The target is the DUF2695 domain-containing protein from Actinomycetes.

Target sequence: MKANTKSAEAERIVREAALALMTPDLGECLVCFVDRQLRSFGYDNTHRFTLQYRDASAPRSTAIIKRLSRLGACCCDCEIFLNAYEPAFALWSKERWVEDPSGGEICIEGGPPDVMPPCAGVRRGTVMPCRNWVRALRRGR

Starting binder sequence: SRTRRALENLLRIWEAEPSDDPDDKRAIELLKEAVRLARQIDRADANGEKALSRALKKQFVDVADELIPVFQRLQRAAAQ

Computed backbone of the complex, before any changes:
């Protein structure tokens, strides 16, 4: 009877439970799923959420990591957002000018949204993003 | 669900060997919370309450993140 084996098994069970509970919603796309999981749980330099999505929603997509690698996301889930996909242009905030309380003008720069809208939905079995995401310009063609 | 049952069984095992070690007590407290959340997640999923299920899953992961270091400390103590 080994006390450290008991604690190691408990740690394994808790880790597996956390991962098993992290499943995609029905109709949720790969990119929305990975985005929300990274925002909620952080990254570990692996494809853990991409593989979770494949296993739960697109089990026949056995080449998903190779496909993401061709798009520039070779090493981890977070590279999806660096190199492969970005929010659709319509979701970006626009540059605008507002009055400062002291009477001057301030330029508020445009940029990607702080909060993505809910997933727009995809059909079962696909690893393509919903319409809220587009290929990163000029990087992956 | 299998996840809930695994956690319920783990809690039973830990409660069966009581200890005055603060880490053992903390582990039991957190395991009780994990089981409570797992039961609520199963109910929310059965009822089709997707937003509630997602919020509960986030809480579960927060509990798991607190539990794991406790078990790691217990592993190190047992190895000495």
């Amino acid at each position: 009877m080994k006390a450290n084996t008991k604690s190691a098994e408990a740690e394994r069970i808790v880790r597996e439970a956390a991962l098993a509970l992290m499943t995609p919603d029905l109709g949720e796309c790969l990119v929305c799923f990975v985005d929300r999981q990274l925002r909620s749980f952080g990254y570990d330099n692996t494809h853990r959420f991409t593989l979770q999505y494949r296993d739960a929603s697109a089990p026949r997509s056995t080449a998903i990591i190779k496909r993401l690698s061709r798009l520039g996301a070779c090493c981890c889930d977070c590279e999806i957002f660096l190199n492969a996909y970005e929010p659709a242009f319509a979701l970006w905030s626009k540059e605008r000018w507002v009055e400062d309380p002291s009477g001057g003008e301030i330029c508020i720069e445009g940029g990607p949204p702080d909060v993505m809208p809910p997933c727009a939905g995809v059909r079962r079995g696909t690893v393509m993003p919903c319409r809220n995401w587009v290929r990163a310009l000029r990087r992956g063609r | 669900s299998r996840t809930r049952r695994a956690l319920e069984n783990l809690l039973r095992i830990w409660e069966a060997e009581p200890s005055d070690d603060p880490d053992d007590k903390r582990a039991i407290e957190l395991l009780k919370e994990a089981v409570r959340l797992a039961r609520q997640i199963d109910r929310a999923d059965a009822n089709g309450e997707k937003a509630l299920s997602r919020a509960l899953k986030k809480q579960f992961v927060d509990v798991a993140d607190e539990l794991i270091p406790v078990f790691q400390r217990l592993q190190r103590a047992a190895a000495q």

All structures and binding effects described here, however plausible, were computed rather than measured.

## Round 1

With Leu7Phe, Trp14Phe, Ala38Leu and Pro69Glu, the binder's predicted interface was about as good as before, so the starting sequence remained the working design. Phe7 reached target Val14 as well as Ala17, while Phe14 kept target Lys6 and Ala10 but lost Ser7. Packing on target Leu21 thinned and a salt bridge to target Asp25 disappeared, so gains and losses may have cancelled.

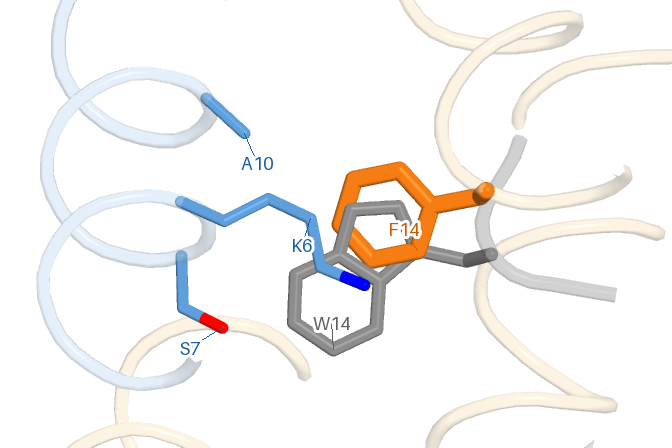
Trp14Phe is shown with the old side chain in gray, the new one in orange, and target Lys6, Ser7 and Ala10 in blue. The close-ups each come from a single predicted structure, whose polar contacts are dashed; only those that persist from model to model count as bonds in the text.

## Round 2

The Leu10Tyr, Val61Trp, Leu74His and Ala79Gln variant was predicted to bind worse and was dropped. Tyr10 added hydrogen bonds to the target backbone, Trp61 added target Ala18 and Leu19, and His74 hydrogen-bonded to target Ser7. These gains do not explain the decline, though large rings may fit poorly between closely packed helices.

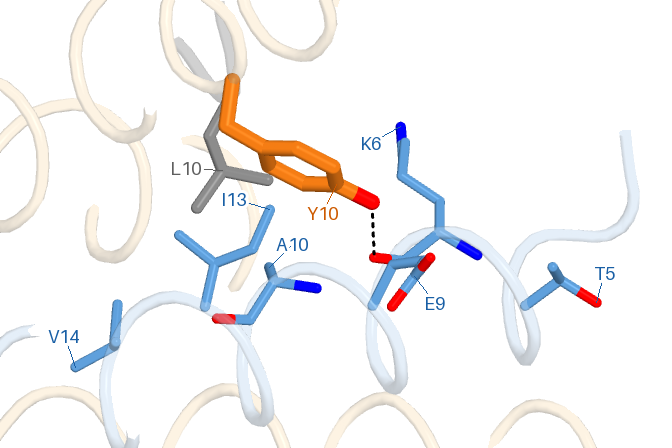
Leu10Tyr is shown with target Lys6, Glu9, Ala10 and Ile13.

## Round 3

The Leu7Ile, Ile13Val and Leu74Glu form was expected to grip the target about as tightly and was not kept. Ile7 added target Val14, while binder positions 13 and 74 stayed at the fringe. Contacts with target Phe41 and Ala3 were lost elsewhere, perhaps offsetting the gain.

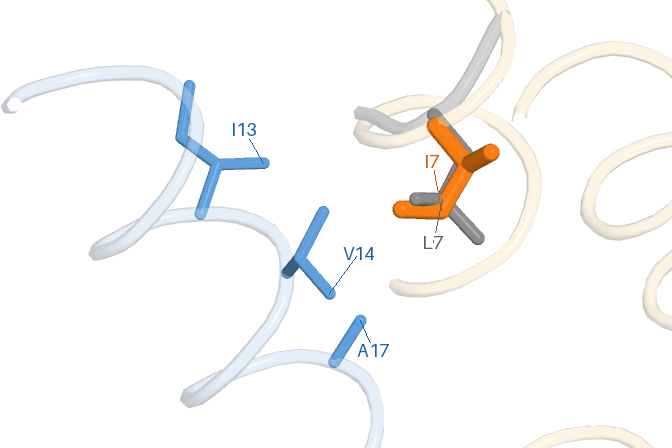
Leu7Ile appears beside target Ile13, Val14 and Ala17, with the old binder laid onto the new pose.

## Round 4

Thr3Ile, Trp14Phe, Asp42Glu and Phe71Leu gave a modelled interface on a par with that of the working design, which stood. Ile3 covered target Ala17 and Leu21 as threonine had, and Leu71 still rested on target Ala10 and Glu11. This suggested that a hydrophobic side chain could serve at binder position 71 without being aromatic.

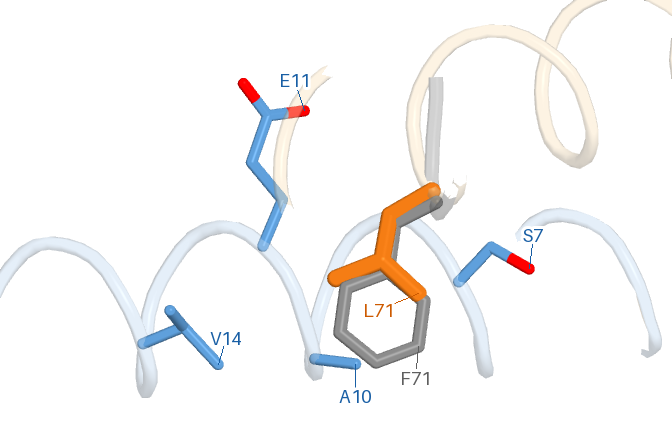
Phe71Leu is shown with target Ser7, Ala10, Glu11 and Val14.

## Round 5

The Ala6Ser, Lys50Glu, Lys57Arg and Ala64Gly variant was predicted to bind about equally and was set aside. Arg57 lay against target Leu21 as lysine had, plausibly because both have a long hydrocarbon stem. The other three positions had only grazed the target.

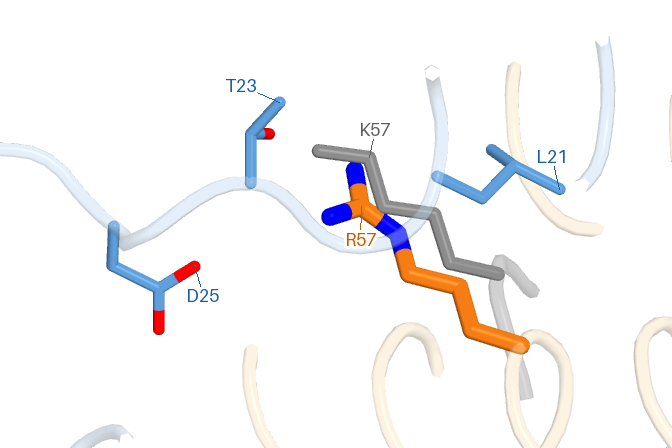
Lys57Arg is shown with target Leu21, Thr23 and Asp25.

## Round 6

With Leu10Ile, Ile41Val and Ala79Ser, the computed grip was about the same, and nothing was carried forward. Ile10 preserved the packing on target Ala10 and Ile13, as might be expected of an isomer of leucine. The shorter Val41 largely withdrew from target Leu21 at no evident net cost.

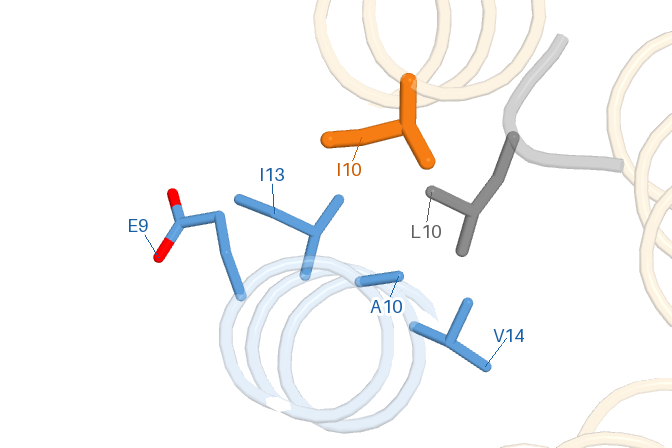
Leu10Ile is shown with target Glu9, Ala10, Ile13 and Val14.

## Round 7

For Pro69Glu, Phe71Leu and Leu74Ile, the predicted interface roughly matched that of the working design, which was retained. Leu71 again held target Ala10 and Glu11, and both it and Ile74 settled against target Ser7. Binder position 69 made no lasting contact with either side chain.

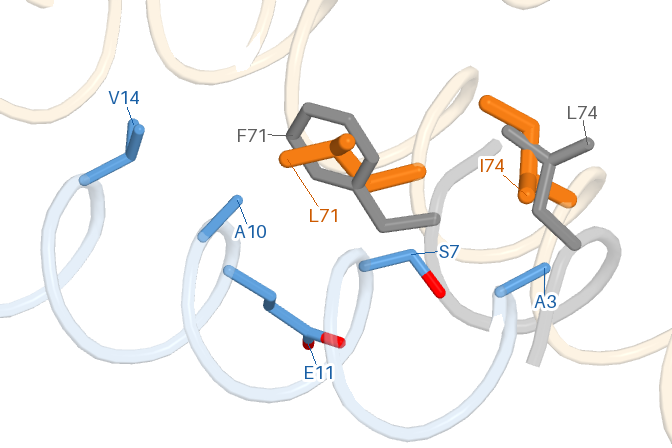
Phe71Leu and Leu74Ile are shown with target Ala3, Ser7, Ala10, Glu11 and Val14.

## Round 8

The Leu7Tyr, Lys50Arg, Val61Ala and Leu67His variant was predicted to bind worse and was discarded. Tyr7 added target Val14, and Arg50 formed a salt bridge with target Asp25. However, Ala61 gave up most of valine's packing on target Met22 and Phe41, and the more polar His67 only brushed target Val14. The lost hydrophobic contact probably outweighed the gains.

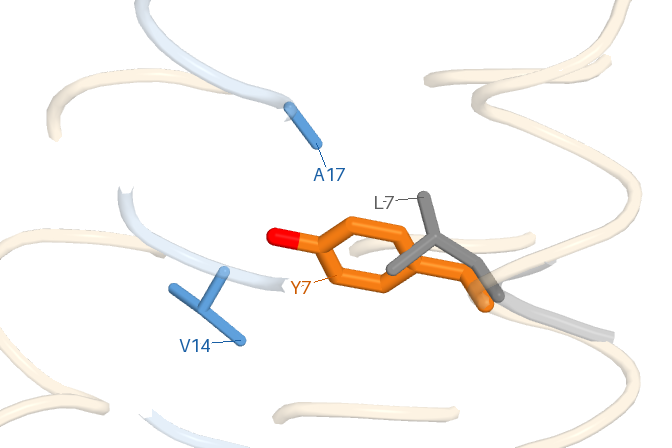
Leu7Tyr appears beside target Val14 and Ala17, with the old binder laid onto the new pose.

## Round 9

The Trp14Tyr, Asp45Asn and Arg54His form was predicted to grip far more tightly and became the working design. Binder Arg54 had made a salt bridge with target Asp25 but sat close to the like charge of target Arg36. His54, shorter and probably neutral, hydrogen-bonded to both and packed against them.

Tyr14 kept target Lys6 and Ala10 while losing Ser7, and Asn45 had no steady partner on the target. His54 was therefore the likeliest source of the gain, although no variant isolated it.

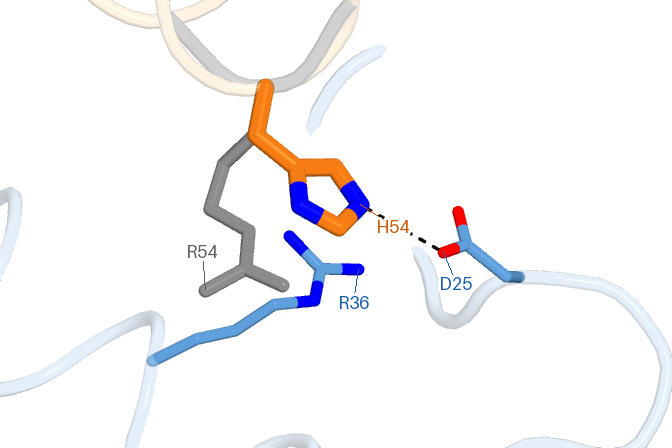
Arg54His appears beside target Asp25 and Arg36, with the old binder laid onto the new pose.

## Round 10

His54Tyr, Lys58Val, Gln75Asn and Ala79Trp gave a far worse modelled interface and were rejected. Tyr54 lost target Asp25 and Arg36, and Val58 lost lysine's packing on target Ser40 and Phe41. Asn75, one carbon shorter than glutamine, no longer hydrogen-bonded to target Ser7 or Glu11. Both ends of the interface suffered together, so no single substitution could be blamed.

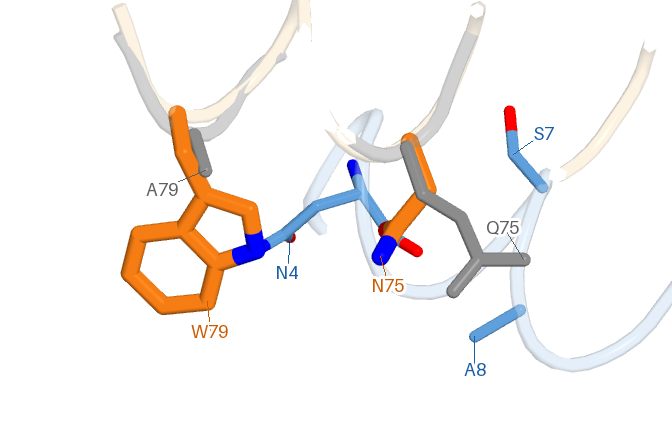
Gln75Asn and Ala79Trp appear beside target Asn4, Ser7 and Ala8, with the old binder laid onto the new pose.

## Round 11

The Leu7Phe, Tyr14Trp and Glu17Asp variant was computed to bind about equally and was not adopted. Asp17 preserved the salt bridge to target Lys6, and Phe7 gained packing on target Val14 and Ala17 as other binder residues let go of the latter. Trp14 covered target Lys6 and Ala10 as tyrosine had, further suggesting that position 14 had not driven the gain in round 9.

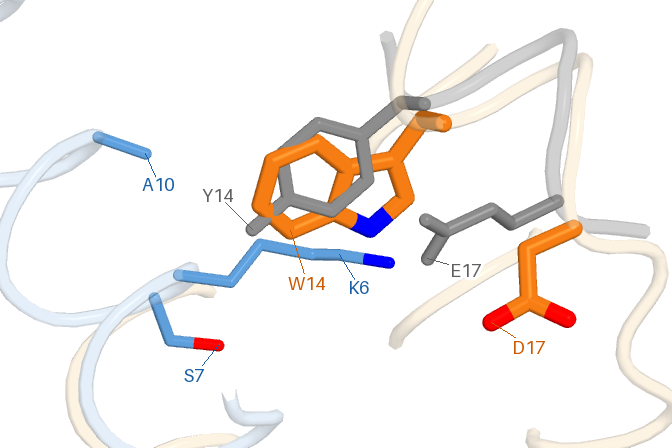
Tyr14Trp and Glu17Asp are shown with target Lys6, Ser7 and Ala10.

## Round 12

With Thr3Val, Leu7Met, Asp24Val and Phe60Leu, the binder was expected to grip more tightly, and this became the working design. Val3, with a methyl in place of threonine's hydroxyl, reached target Leu21 as well as Ala17. The flexible Met7 settled on target Val14, which leucine had only skimmed.

Leu60 kept target Leu21 but gave up Ala17 and Ala18, and Val24 made no steady contact. Elsewhere, binder Tyr14 gained a hydrogen bond to target Ser7, and binder Val61 reached target Leu21. A better fit along the hydrophobic face of the target helix may explain the joint gain.

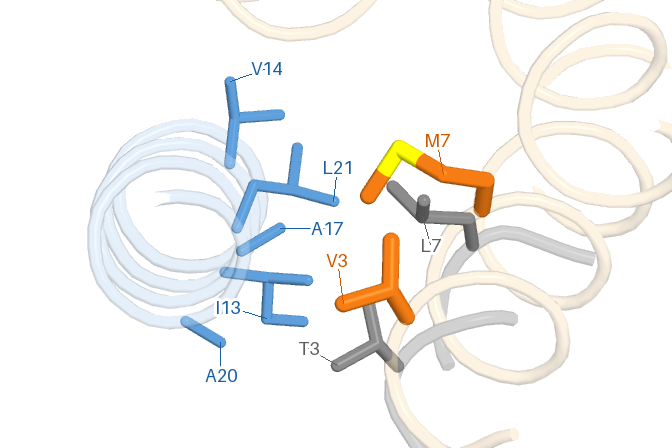
Thr3Val and Leu7Met are shown with target Ile13, Val14, Ala17, Ala20 and Leu21.

## Round 13

For Tyr14Gln, His54Asn, Lys58Thr and Ile68Asn, the predicted interface was far worse, and the working design stood. No reliable pose emerged, so the new contacts were unknown. Smaller polar side chains plausibly removed several supports at once, including binder Ile68's packing on target Glu11, Val14 and Arg15.

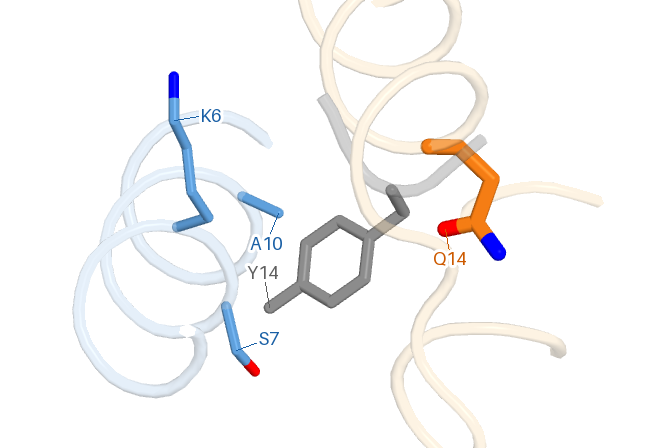
Tyr14Gln is shown with target Lys6, Ser7 and Ala10.

## Round 14

The Ile13Asp, Ile41Phe and Ile68Trp variant was predicted to bind worse and was dropped. Trp68 retained only target Arg15, losing Glu11 and Val14, perhaps because its ring could not fit where isoleucine had. Two hydrogen bonds to target Ser7 also disappeared. Phe41's packing on target Leu21 and Asp13's backbone hydrogen bond with target Lys6 apparently did not compensate.

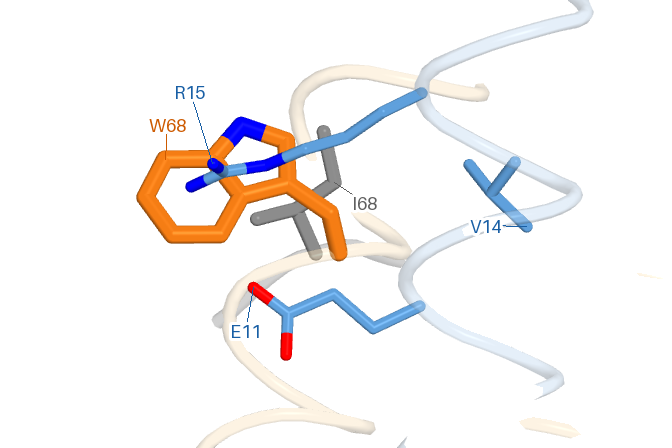
Ile68Trp is shown with target Glu11, Val14 and Arg15.

## Round 15

The Tyr14Asp, Leu60Trp and Val61Lys form was expected to grip far less tightly and was discarded. It could not be placed on the target with confidence. Binder Val61 had covered target Leu21, Met22 and Phe41, a hydrophobic patch likely to disfavor lysine's charge. Crowding by Trp60 and the loss of Tyr14's ring may also have contributed.

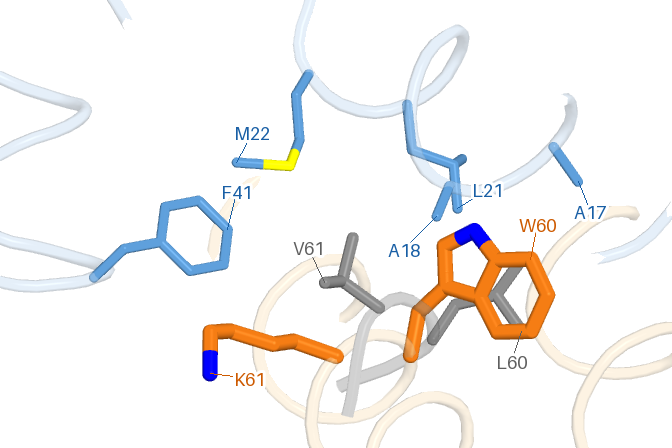
Val61Lys and Leu60Trp appear beside target Ala17, Ala18, Leu21, Met22 and Phe41, with the variant laid onto the earlier design's pose.

## Round 16

Met7Arg, Leu67Phe and Phe71Asp made the modelled interface far worse and were not kept. The binding position became uncertain, leaving only the old contacts as a guide. All three original side chains had converged on target Val14, so the substitutions probably forced two charges and a larger ring into a hydrophobic cluster.

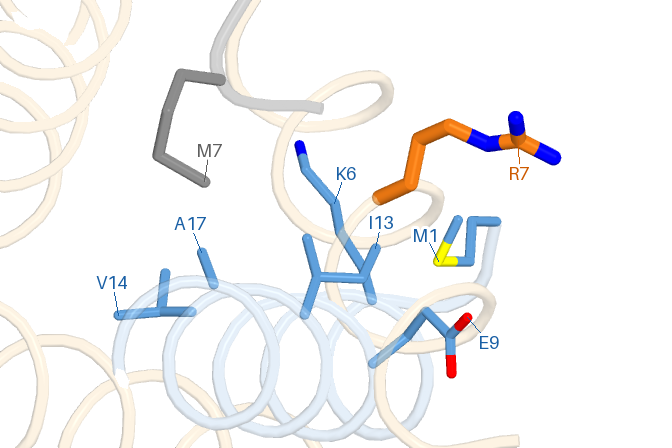
Met7Arg appears with target residues including Ile13, Val14 and Ala17, with the variant laid onto the earlier design's pose.

## Round 17

The Leu10Val, Ile41Leu, Leu67Met and Phe71Arg variant was predicted to bind far worse and was rejected. It yielded no trustworthy pose. Three substitutions stayed hydrophobic, making Arg71 the main suspect, since it put a charge where phenylalanine had covered target Ala10, Glu11 and Val14. That reading fitted the earlier results with leucine and aspartate there.

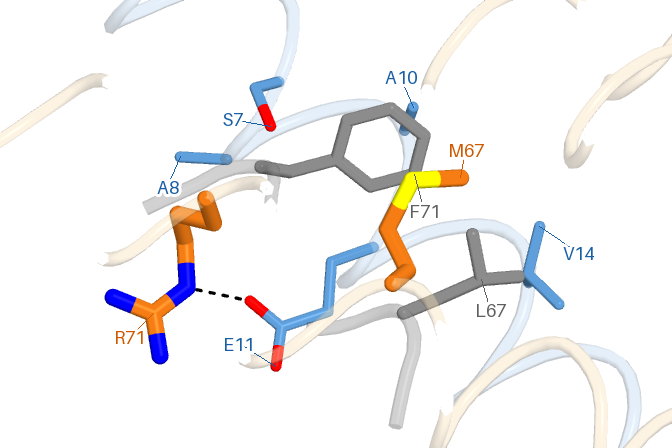
Phe71Arg and Leu67Met are shown with target Ser7, Ala8, Ala10, Glu11 and Val14.

## The final design

The best design came from round 12 and carried Thr3Val, Leu7Met, Trp14Tyr, Asp24Val, Asp45Asn, Arg54His and Phe60Leu. It was predicted to bind far better than the starting sequence, with a confidently modelled interface.

Final binder sequence: SRVRRAMENLLRIYEAEPSDDPDVKRAIELLKEAVRLARQIDRANANGEKALSHALKKQLVDVADELIPVFQRLQRAAAQ

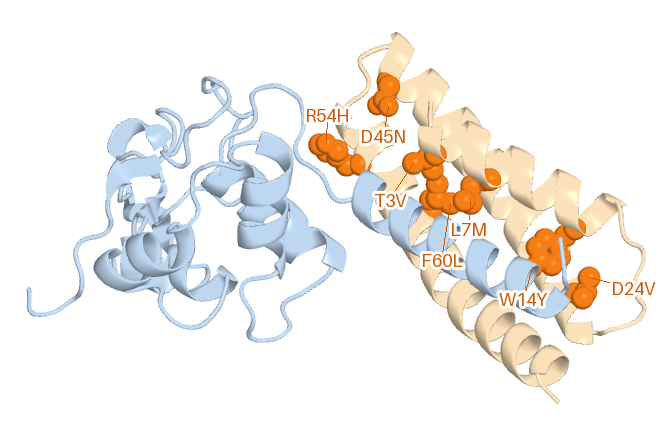
The whole final complex shows the target in pale blue and the binder in pale orange, with side chains that differ from the start as orange spheres.

## What the predictions favor

The predictions favored a hydrophobic face, formed by the binder's first and third helices, against target Ala10, Ile13, Val14, Ala17, Leu21 and Met22. Moderately sized side chains suited it: binder Val3, Met7, Leu10, Leu60, Val61, Leu67 and Ile68, with phenylalanine or leucine at 71.

Polar contacts flanked this core. At one end, binder His54 bridged target Asp25 and Arg36, while binder Lys58 lay on target Ser40 and Phe41. At the other, binder Gln75 hydrogen-bonded to target Ser7 and Glu11, an acidic residue at binder position 17 paired with target Lys6, and an aromatic ring at binder position 14 covered target Lys6 and Ala10.

On the binder, the results argued against charges at 7, 61 and 71, large rings at 10, 61 and 68, alanine at 61, polar residues at 67 and 68, loss of the ring at 14, tyrosine or asparagine at 54, and shorter side chains at 58 and 75. Because substitutions always came in groups, each of these preferences remains an inference.